User: I want to learn what makes a binder better against one target, a nicotinamide-nucleotide amidohydrolase family protein from Sphingobacterium sp. Here are the two chains.
Target: MELNKEIIQSIGKLLDKKTVATAESVTAGLLQFMLSQILNASDNFRGGITAYTLDEKVNLLGIDEGEARKCDCVSSQIAEDMALQASHFFNTDFGIGVTGYATPVKESDFQLYAHFAISYKMQIIVSEKAELQPALIGSRAQQEYTEIIARTFEKMLEYKKDTL
Starting minibinder, 90 residues: MKLTAEDLIEILKKFNPDGVKKLGEDKVEWRSNFADGFTLILEIKNGKVFIYPADPSLDFEGQRRMNFKFFLKLHRVARRKGALLVFIDN

Structure prediction before any mutation:
Amino acid sequence: MELNKEIIQSIGKLLDKKTVATAESVTAGLLQFMLSQILNASDNFRGGITAYTLDEKVNLLGIDEGEARKCDCVSSQIAEDMALQASHFFNTDFGIGVTGYATPVKESDFQLYAHFAISYKMQIIVSEKAELQPALIGSRAQQEYTEIIARTFEKMLEYKKDTL
Amino acid sequence: MKLTAEDLIEILKKFNPDGVKKLGEDKVEWRSNFADGFTLILEIKNGKVFIYPADPSLDFEGQRRMNFKFFLKLHRVARRKGALLVFIDN
Repeated sequence: MELNKEIIQSIGKLLDKKTVATAESVTAGLLQFMLSQILNASDNFRGGITAYTLDEKVNLLGIDEGEARKCDCVSSQIAEDMALQASHFFNTDFGIGVTGYATPVKESDFQLYAHFAISYKMQIIVSEKAELQPALIGSRAQQEYTEIIARTFEKMLEYKKDTL
Repeated sequence: MKLTAEDLIEILKKFNPDGVKKLGEDKVEWRSNFADGFTLILEIKNGKVFIYPADPSLDFEGQRRMNFKFFLKLHRVARRKGALLVFIDN
């Protein structure tokens, strides 16, 4: 698996001294892996949690069970909660949350999509849906979600660099 | 599906019923009963809830971290009604 080194190092430079943490489901730790590639990553990346199932989202991340069951753990609200929980748990400036589908299933109406969110100072600043072509399944979907999130984070940091 | 001051009052009363005061059609004051004690102003405008402390010297980011459960529930209520929270830091 190959990650875009230029975007990763740009994220590190734009973060400067600010910190980030992740809460992942579908990406299975790939956001953590990506952020660990930043030069001097311990200055910025504080850690992450992969909560792959409903029980782990509830027990580890305090996600509301009723809300999670309504959407099969996949909605903008769940991703936003995960981003806030990550930032809270690791005490970071930024939190990134992601939940979605890497295989076509009945619950997704056989579509590949993920919701992801970015928080800053315990406030949601990005909340988006990433939709993939149906043929991009499994690890290819996971990599593509990771790349979309990385590009979105870098673009947001660049756009807001004077106000962060 | 539009967030109202009454929706905010309902959730704020669950945390401190004695601290809620409606200041106007789309404006609510809420005094916390948390250990540090603080007062928030919540203003509804254009699908957003602008939230700021009555005392501008408050470490509002610190309060959002310390009282995470409260602010997370407030976020959930607002988002169910299609509104975004906008925290105004000093």
How does this design sit before anything is changed?

Model: Every structure and every effect on binding discussed here comes from computation; nothing was measured. In the model, two binder helices do most of the work. On helix 2, R64 and R65 reach the target's loop around N91, T92 and K121, while E61 lies along the target's K121 but close to D93, which is also negative. On helix 3, F68 fills a patch made by the target's L84, Q85, H88 and M122. Further along, H75 hydrogen-bonds to the target's E80, and R76, R79 and R80 pair with its acids D81, E80 and E67. On strand 5, F87 rests against the target's Q123. This design is the first reference, and each mutant is compared with the best one so far.

User: Start with Y52S. What does that substitution on strand 4 do?

Model: It is expected to help: the modelled interaction gets stronger, and Y52S joins the reference. Neither the old tyrosine nor the new serine has a steady contact with the target, so the contacts don't explain the gain. Serine is smaller and more polar, and any benefit may arise within the binder itself.

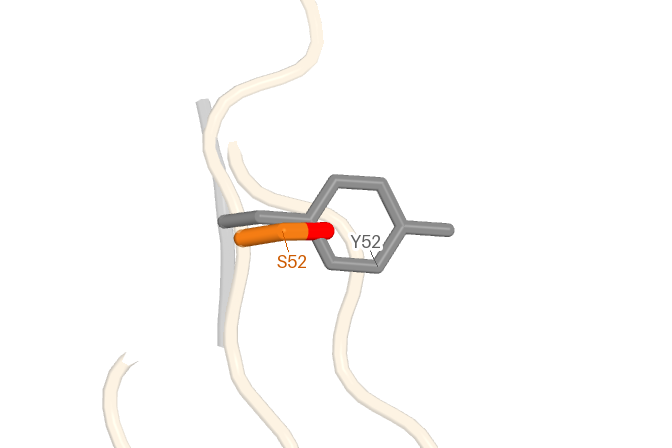
Y52S on the binder, with the old side chain in gray and the new one in orange; no target residue is close enough to be drawn. The close-ups each come from a single predicted structure, whose polar contacts are dashed; the text goes by what most predictions agree on, which may be fewer bonds.

User: Now helix 3. R76 pairs with an acid on the target. What about R76Q?

Model: The modelled interaction stays about the same, so the reference keeps R76. The arginine forms a salt bridge with the target's D81 and hydrogen-bonds to the backbone of G62. Glutamine gives up both, yet it still lies against D81 and hydrogen-bonds to it. The binder's L72 also picks up contacts with the target's D81 and L84. A polar link to D81 is probably enough to make up for the lost charge.

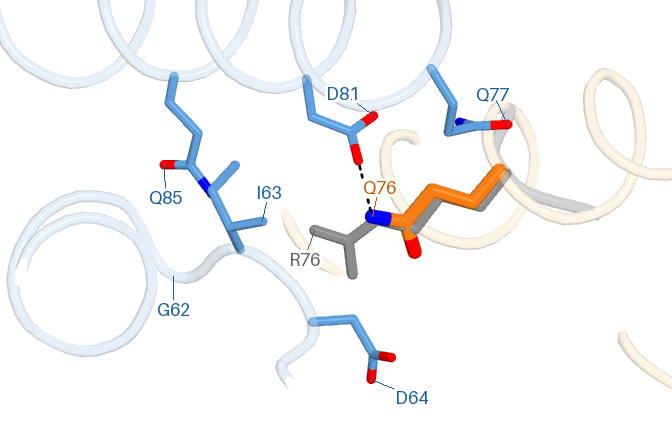
R76Q, drawn with target residues including G62 and D81.

User: One position earlier is H75, close to the target's E80. What happens with H75F?

Model: That mutant is expected to hurt, and by a large margin; the reference is unchanged. H75 hydrogen-bonds to the target's E80 while resting on L84 and I124. Phenylalanine still covers L84 and I124 and also lies against E80, but it cannot hydrogen-bond through its side chain. The likely cost is that E80, a charged residue, now faces a purely greasy ring.

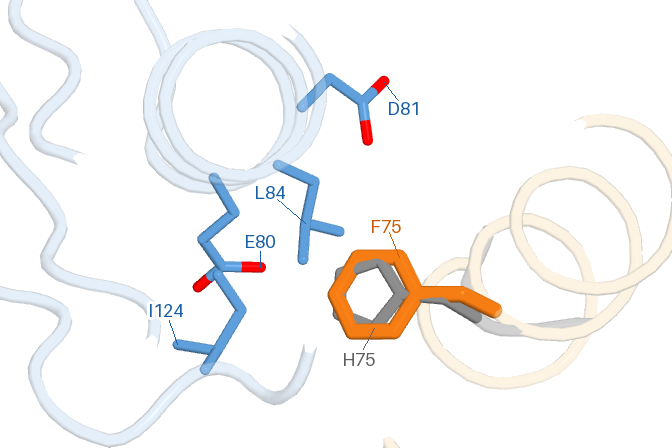
H75F, drawn with the target's E80, D81, L84 and I124.

User: E61 on helix 2 sits near both a lysine and an aspartate of the target. Does E61K change the picture?

Model: Drastically: the modelled interaction gets far weaker, and E61 stays in the reference. The glutamate lies along the target's K121, with D93 close by as an unfavorable like charge. Lysine should ease the tension with D93, but the model no longer settles on a reliable placement for the binder, so there are no new contacts to read. A plausible reason is that a second positive charge beside K121 repels it.

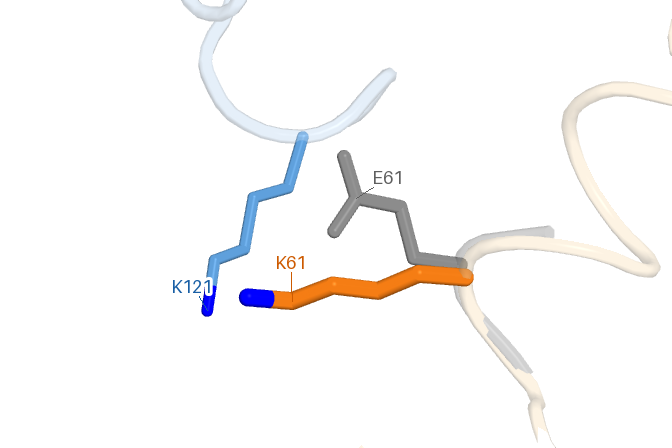
E61K, laid onto the earlier design's pose beside the target's K121.

User: At the far end of helix 3, R80 faces the target's E67. What does R80M do?

Model: It is expected to hurt badly, and the reference keeps its arginine. R80 lies against the target's E67 and forms a salt bridge with it. Methionine is also long and flexible, but it has no charge, and with it the predicted docking is no longer dependable. Losing the partner for E67 is the likeliest cause, though without a trustworthy pose that remains a guess.

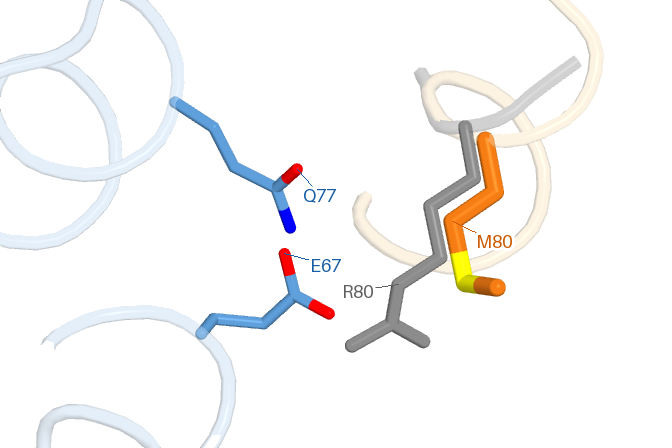
R80M, laid onto the earlier design's pose near the target's E67 and Q77.

User: Next is the binder's own L84, on strand 5, not to be confused with the target's L84. How does L84R fare?

Model: The modelled interaction gets stronger, so L84R is carried forward beside Y52S. The binder's leucine has no steady contact with the target, and the arginine only grazes the target's I124. That is too little to account for the improvement. A charged side chain may simply suit this spot better than a greasy one, but the contacts don't show why.

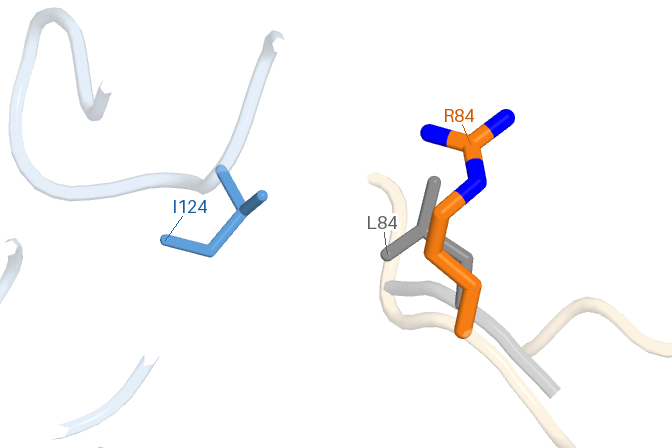
L84R on the binder, with the target's I124.

User: Back to position 61, this time with the other long basic residue. What about E61R?

Model: This substitution too is expected to hurt severely, and the glutamate stays. As before, the starting point is E61 lying along the target's K121 with D93 nearby. With arginine, the prediction again fails to place the binder with any certainty. Lysine and arginine differ in shape but share a positive charge, which fits the idea that repulsion from K121 is the problem.

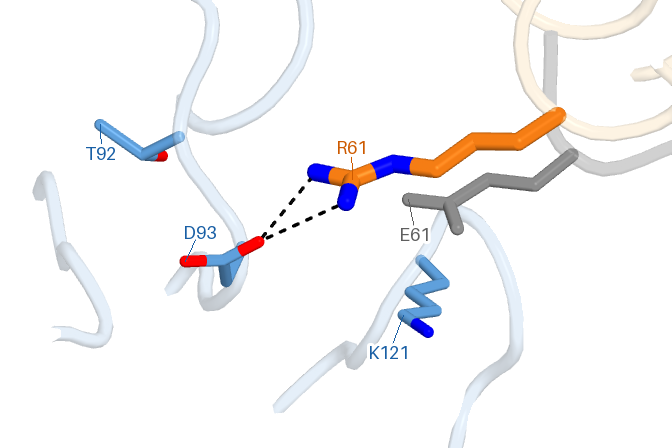
E61R, drawn with the target's T92, D93 and K121.

User: D18 lies in a loop. Does reversing its charge with D18K matter?

Model: Hardly at all: the prediction shows no meaningful difference, and D18 is kept. Neither the aspartate nor the lysine has a steady contact with the target. At a position this detached from the interface, swapping the charge probably has little to act on.

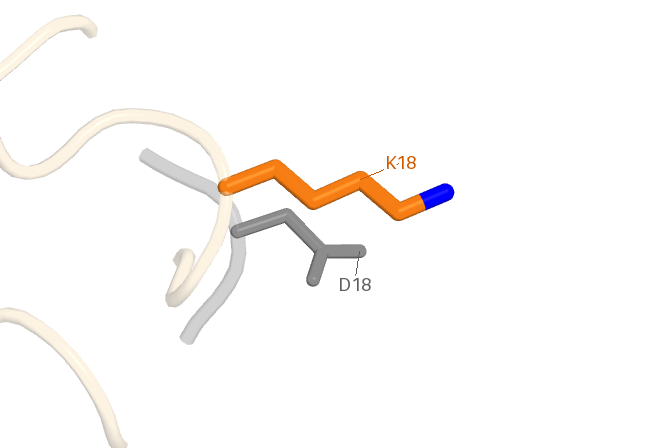
D18K on the binder; no target residue is close enough to be drawn.

User: R65 on helix 2 reaches the target's N91 and T92. Could an aromatic residue do the job, as in R65Y?

Model: Not according to the model, which makes the interaction far weaker; R65 remains. The arginine hydrogen-bonds to the target's N91 and to the backbone of T92, and lies over M122. Tyrosine keeps the T92 and M122 contacts and adds K121, but loses N91. Nearby, the binder's E61 even gains a salt bridge with K121. The missing link to N91 is the clearest loss, and the extra contacts evidently don't make up for it.

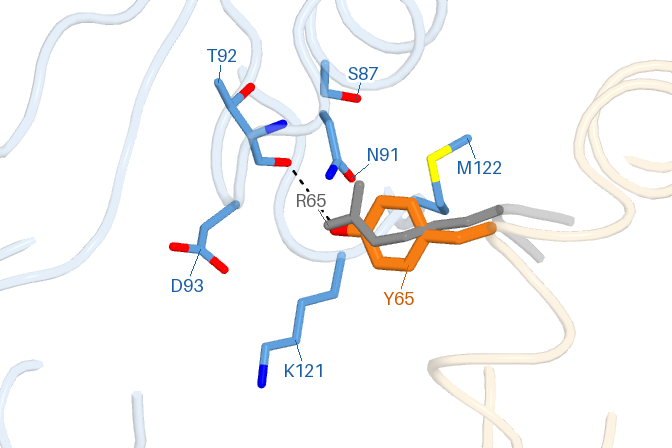
R65Y, drawn with target residues including N91, T92, K121 and M122.

User: Return to position 76, with something larger. What does R76Y do?

Model: It leaves the modelled interaction about where it was, so the reference does not change. The arginine's salt bridge with the target's D81 and its hydrogen bond to the backbone of G62 both go. Tyrosine instead hydrogen-bonds to D81 and lies against D64, E67 and D81, while the neighboring H75 loses its contact with the target's L84. Like glutamine, tyrosine keeps a polar link to D81, which may be what this position mainly needs.

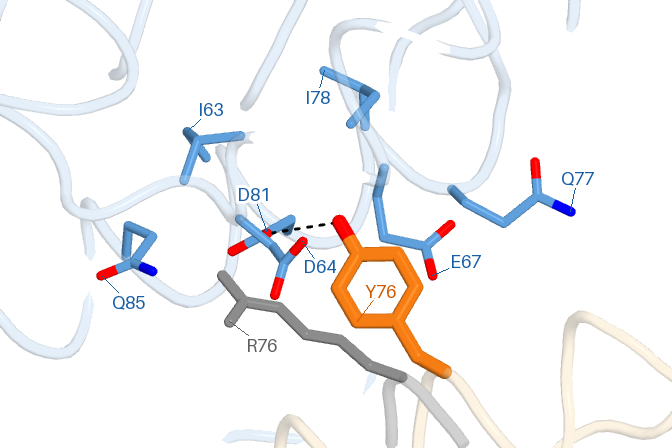
R76Y, drawn with target residues including D64, E67 and D81.

User: And R64, which reaches the loop at the target's K121? Try R64Y.

Model: The modelled interaction gets weaker, and R64 stays. The arginine's side chain hydrogen-bonds to the backbone of the target's K121. Tyrosine gives that up and rests on M122 instead. The surroundings shift as well: E61 gains a salt bridge with K121, while R65 loses its hydrogen bond to the backbone of T92. Trading a polar contact for a greasy one seems a poor exchange here, though the changes at R65 may contribute.

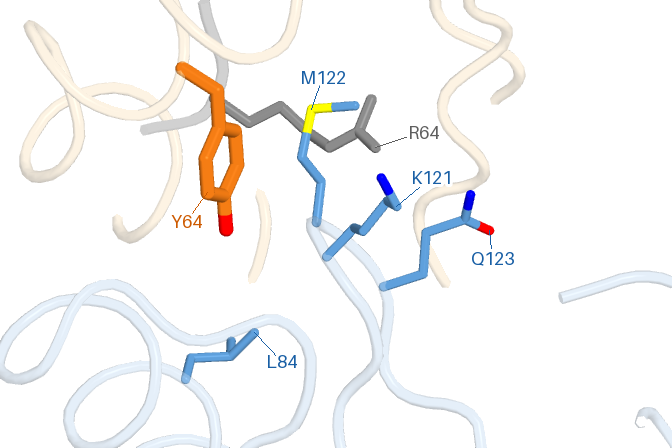
R64Y, drawn with the target's L84, K121, M122 and Q123.

User: F68 sits in the middle of the interface. F68Y adds only a hydroxyl. Is that enough to matter?

Model: Yes, it is expected to hurt, and the phenylalanine is kept. Both rings rest on the target's L84, Q85, H88 and M122, and tyrosine even gains a hydrogen bond to Q85. Elsewhere, the binder's R80 picks up a salt bridge with D64. On contacts alone this mutant looks no poorer, so they don't explain the drop. One possibility is that a polar hydroxyl is costly to bury in this patch.

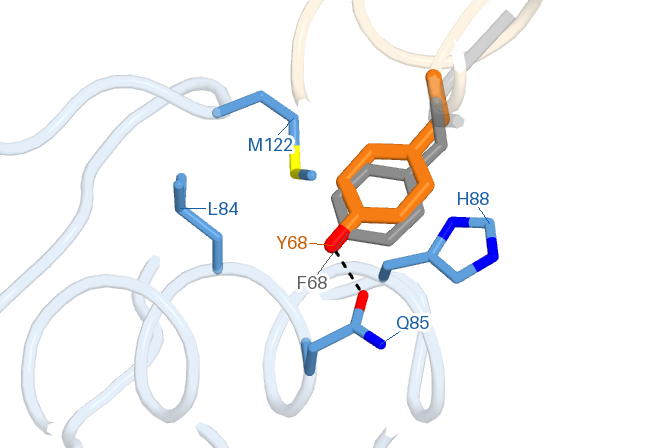
F68Y, drawn with the target's L84, Q85, H88 and M122.

User: What if position 64 takes a flexible greasy chain, as in R64M?

Model: The modelled interaction is again weaker, and the reference holds on to R64. Methionine, like tyrosine, leaves the backbone of the target's K121 and settles on M122. The binder's F87 also loses a backbone hydrogen bond to Q123. Neither replacement keeps the K121 link, which points to that hydrogen bond as the valuable part of R64.

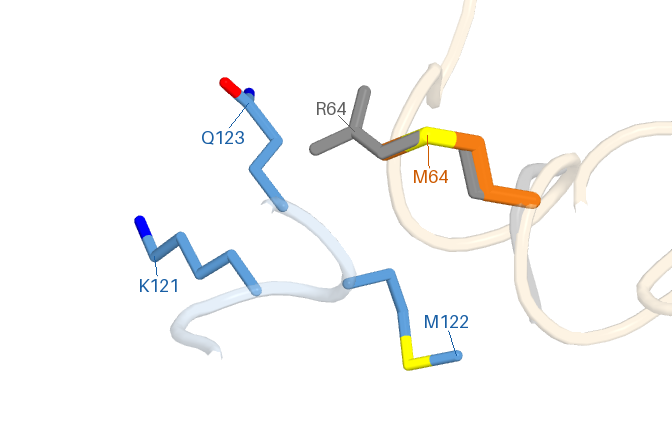
R64M, drawn with the target's K121, M122 and Q123.

User: D89 is in a loop near the end of the binder. What does D89S do?

Model: It is expected to hurt a great deal, so D89 stays. That is hard to read from the interface, because the aspartate only brushes the target's Q123. With serine, the model cannot commit to a binding arrangement. The substitution removes a negative charge, but the contacts give no clear reason why that should matter so much.

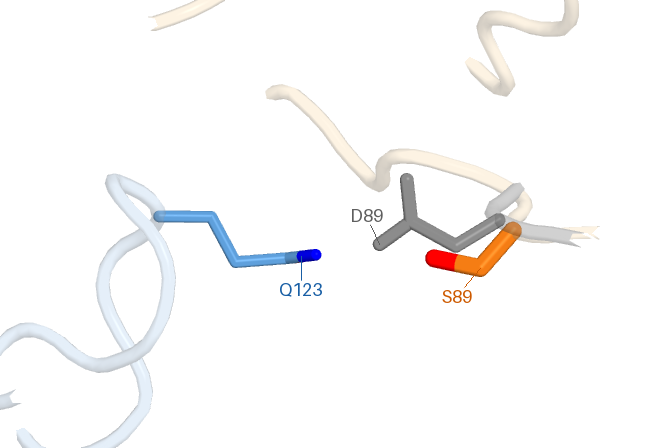
D89S, laid onto the earlier design's pose near the target's Q123.

User: R79 is another arginine facing an acid, the target's E80. How does R79Y compare?

Model: It makes the modelled interaction far weaker, and R79 is retained. The arginine forms a salt bridge with the target's E80, hydrogen-bonds to S76 and lies against Q77 and E80. Tyrosine keeps the S76 bond and both packing contacts, and adds a hydrogen bond to the backbone of Q77. What it lacks is the positive charge, so the lost salt bridge with E80 is the likely reason.

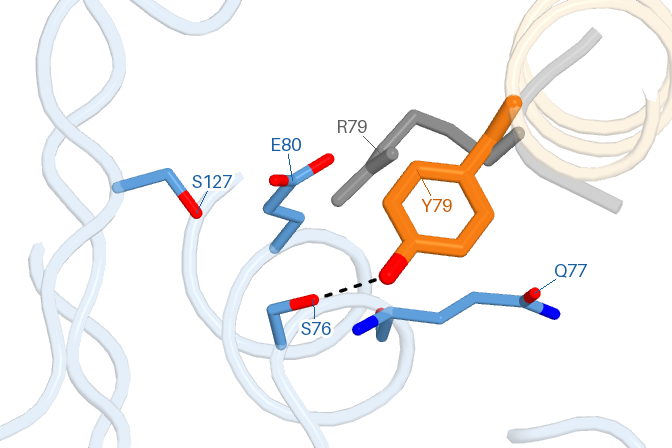
R79Y, drawn with the target's S76, Q77, E80 and S127.

User: Which design is the best overall, then?

Model: The one carrying Y52S + L84R, which is predicted to bind far better than the starting design. Its main contacts are largely those of the start, since neither substitution adds a firm one.
Final design: MKLTAEDLIEILKKFNPDGVKKLGEDKVEWRSNFADGFTLILEIKNGKVFISPADPSLDFEGQRRMNFKFFLKLHRVARRKGARLVFIDN

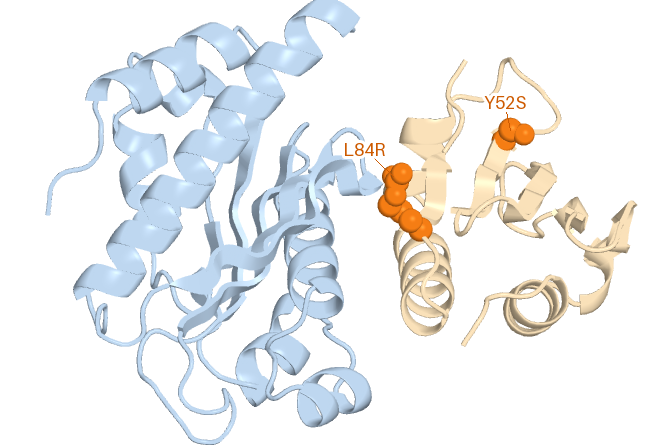
The whole final complex, target in pale blue and binder in pale orange, with the side chains that differ from the start as orange spheres.

User: What does this target want from a binder?

Model: The predictions favor positive charge on helix 3, facing the target's acidic patch. Arginine is best kept at 79 for E80 and at 80 for E67, since the one uncharged replacement tried at each is expected to hurt badly. Position 76 is more forgiving: arginine, glutamine and tyrosine come out about equal, and all three hydrogen-bond to D81. Position 75 favors a side chain that can hydrogen-bond to E80, as histidine does, over a plain greasy ring.

Around the target's K121 loop, they favor arginine at 64 for the K121 backbone and at 65 for N91 and T92. Position 61 should avoid positive charge beside K121. Position 68 favors phenylalanine over tyrosine, even though tyrosine gains a hydrogen bond, so an added contact doesn't guarantee a better design.

Away from the main contacts, serine at 52 and arginine at 84 are expected to help, and aspartate at 89 is best left alone, all for reasons the contacts don't reveal. Position 18 seems indifferent to charge. Whether any of these designs really binds is still unknown.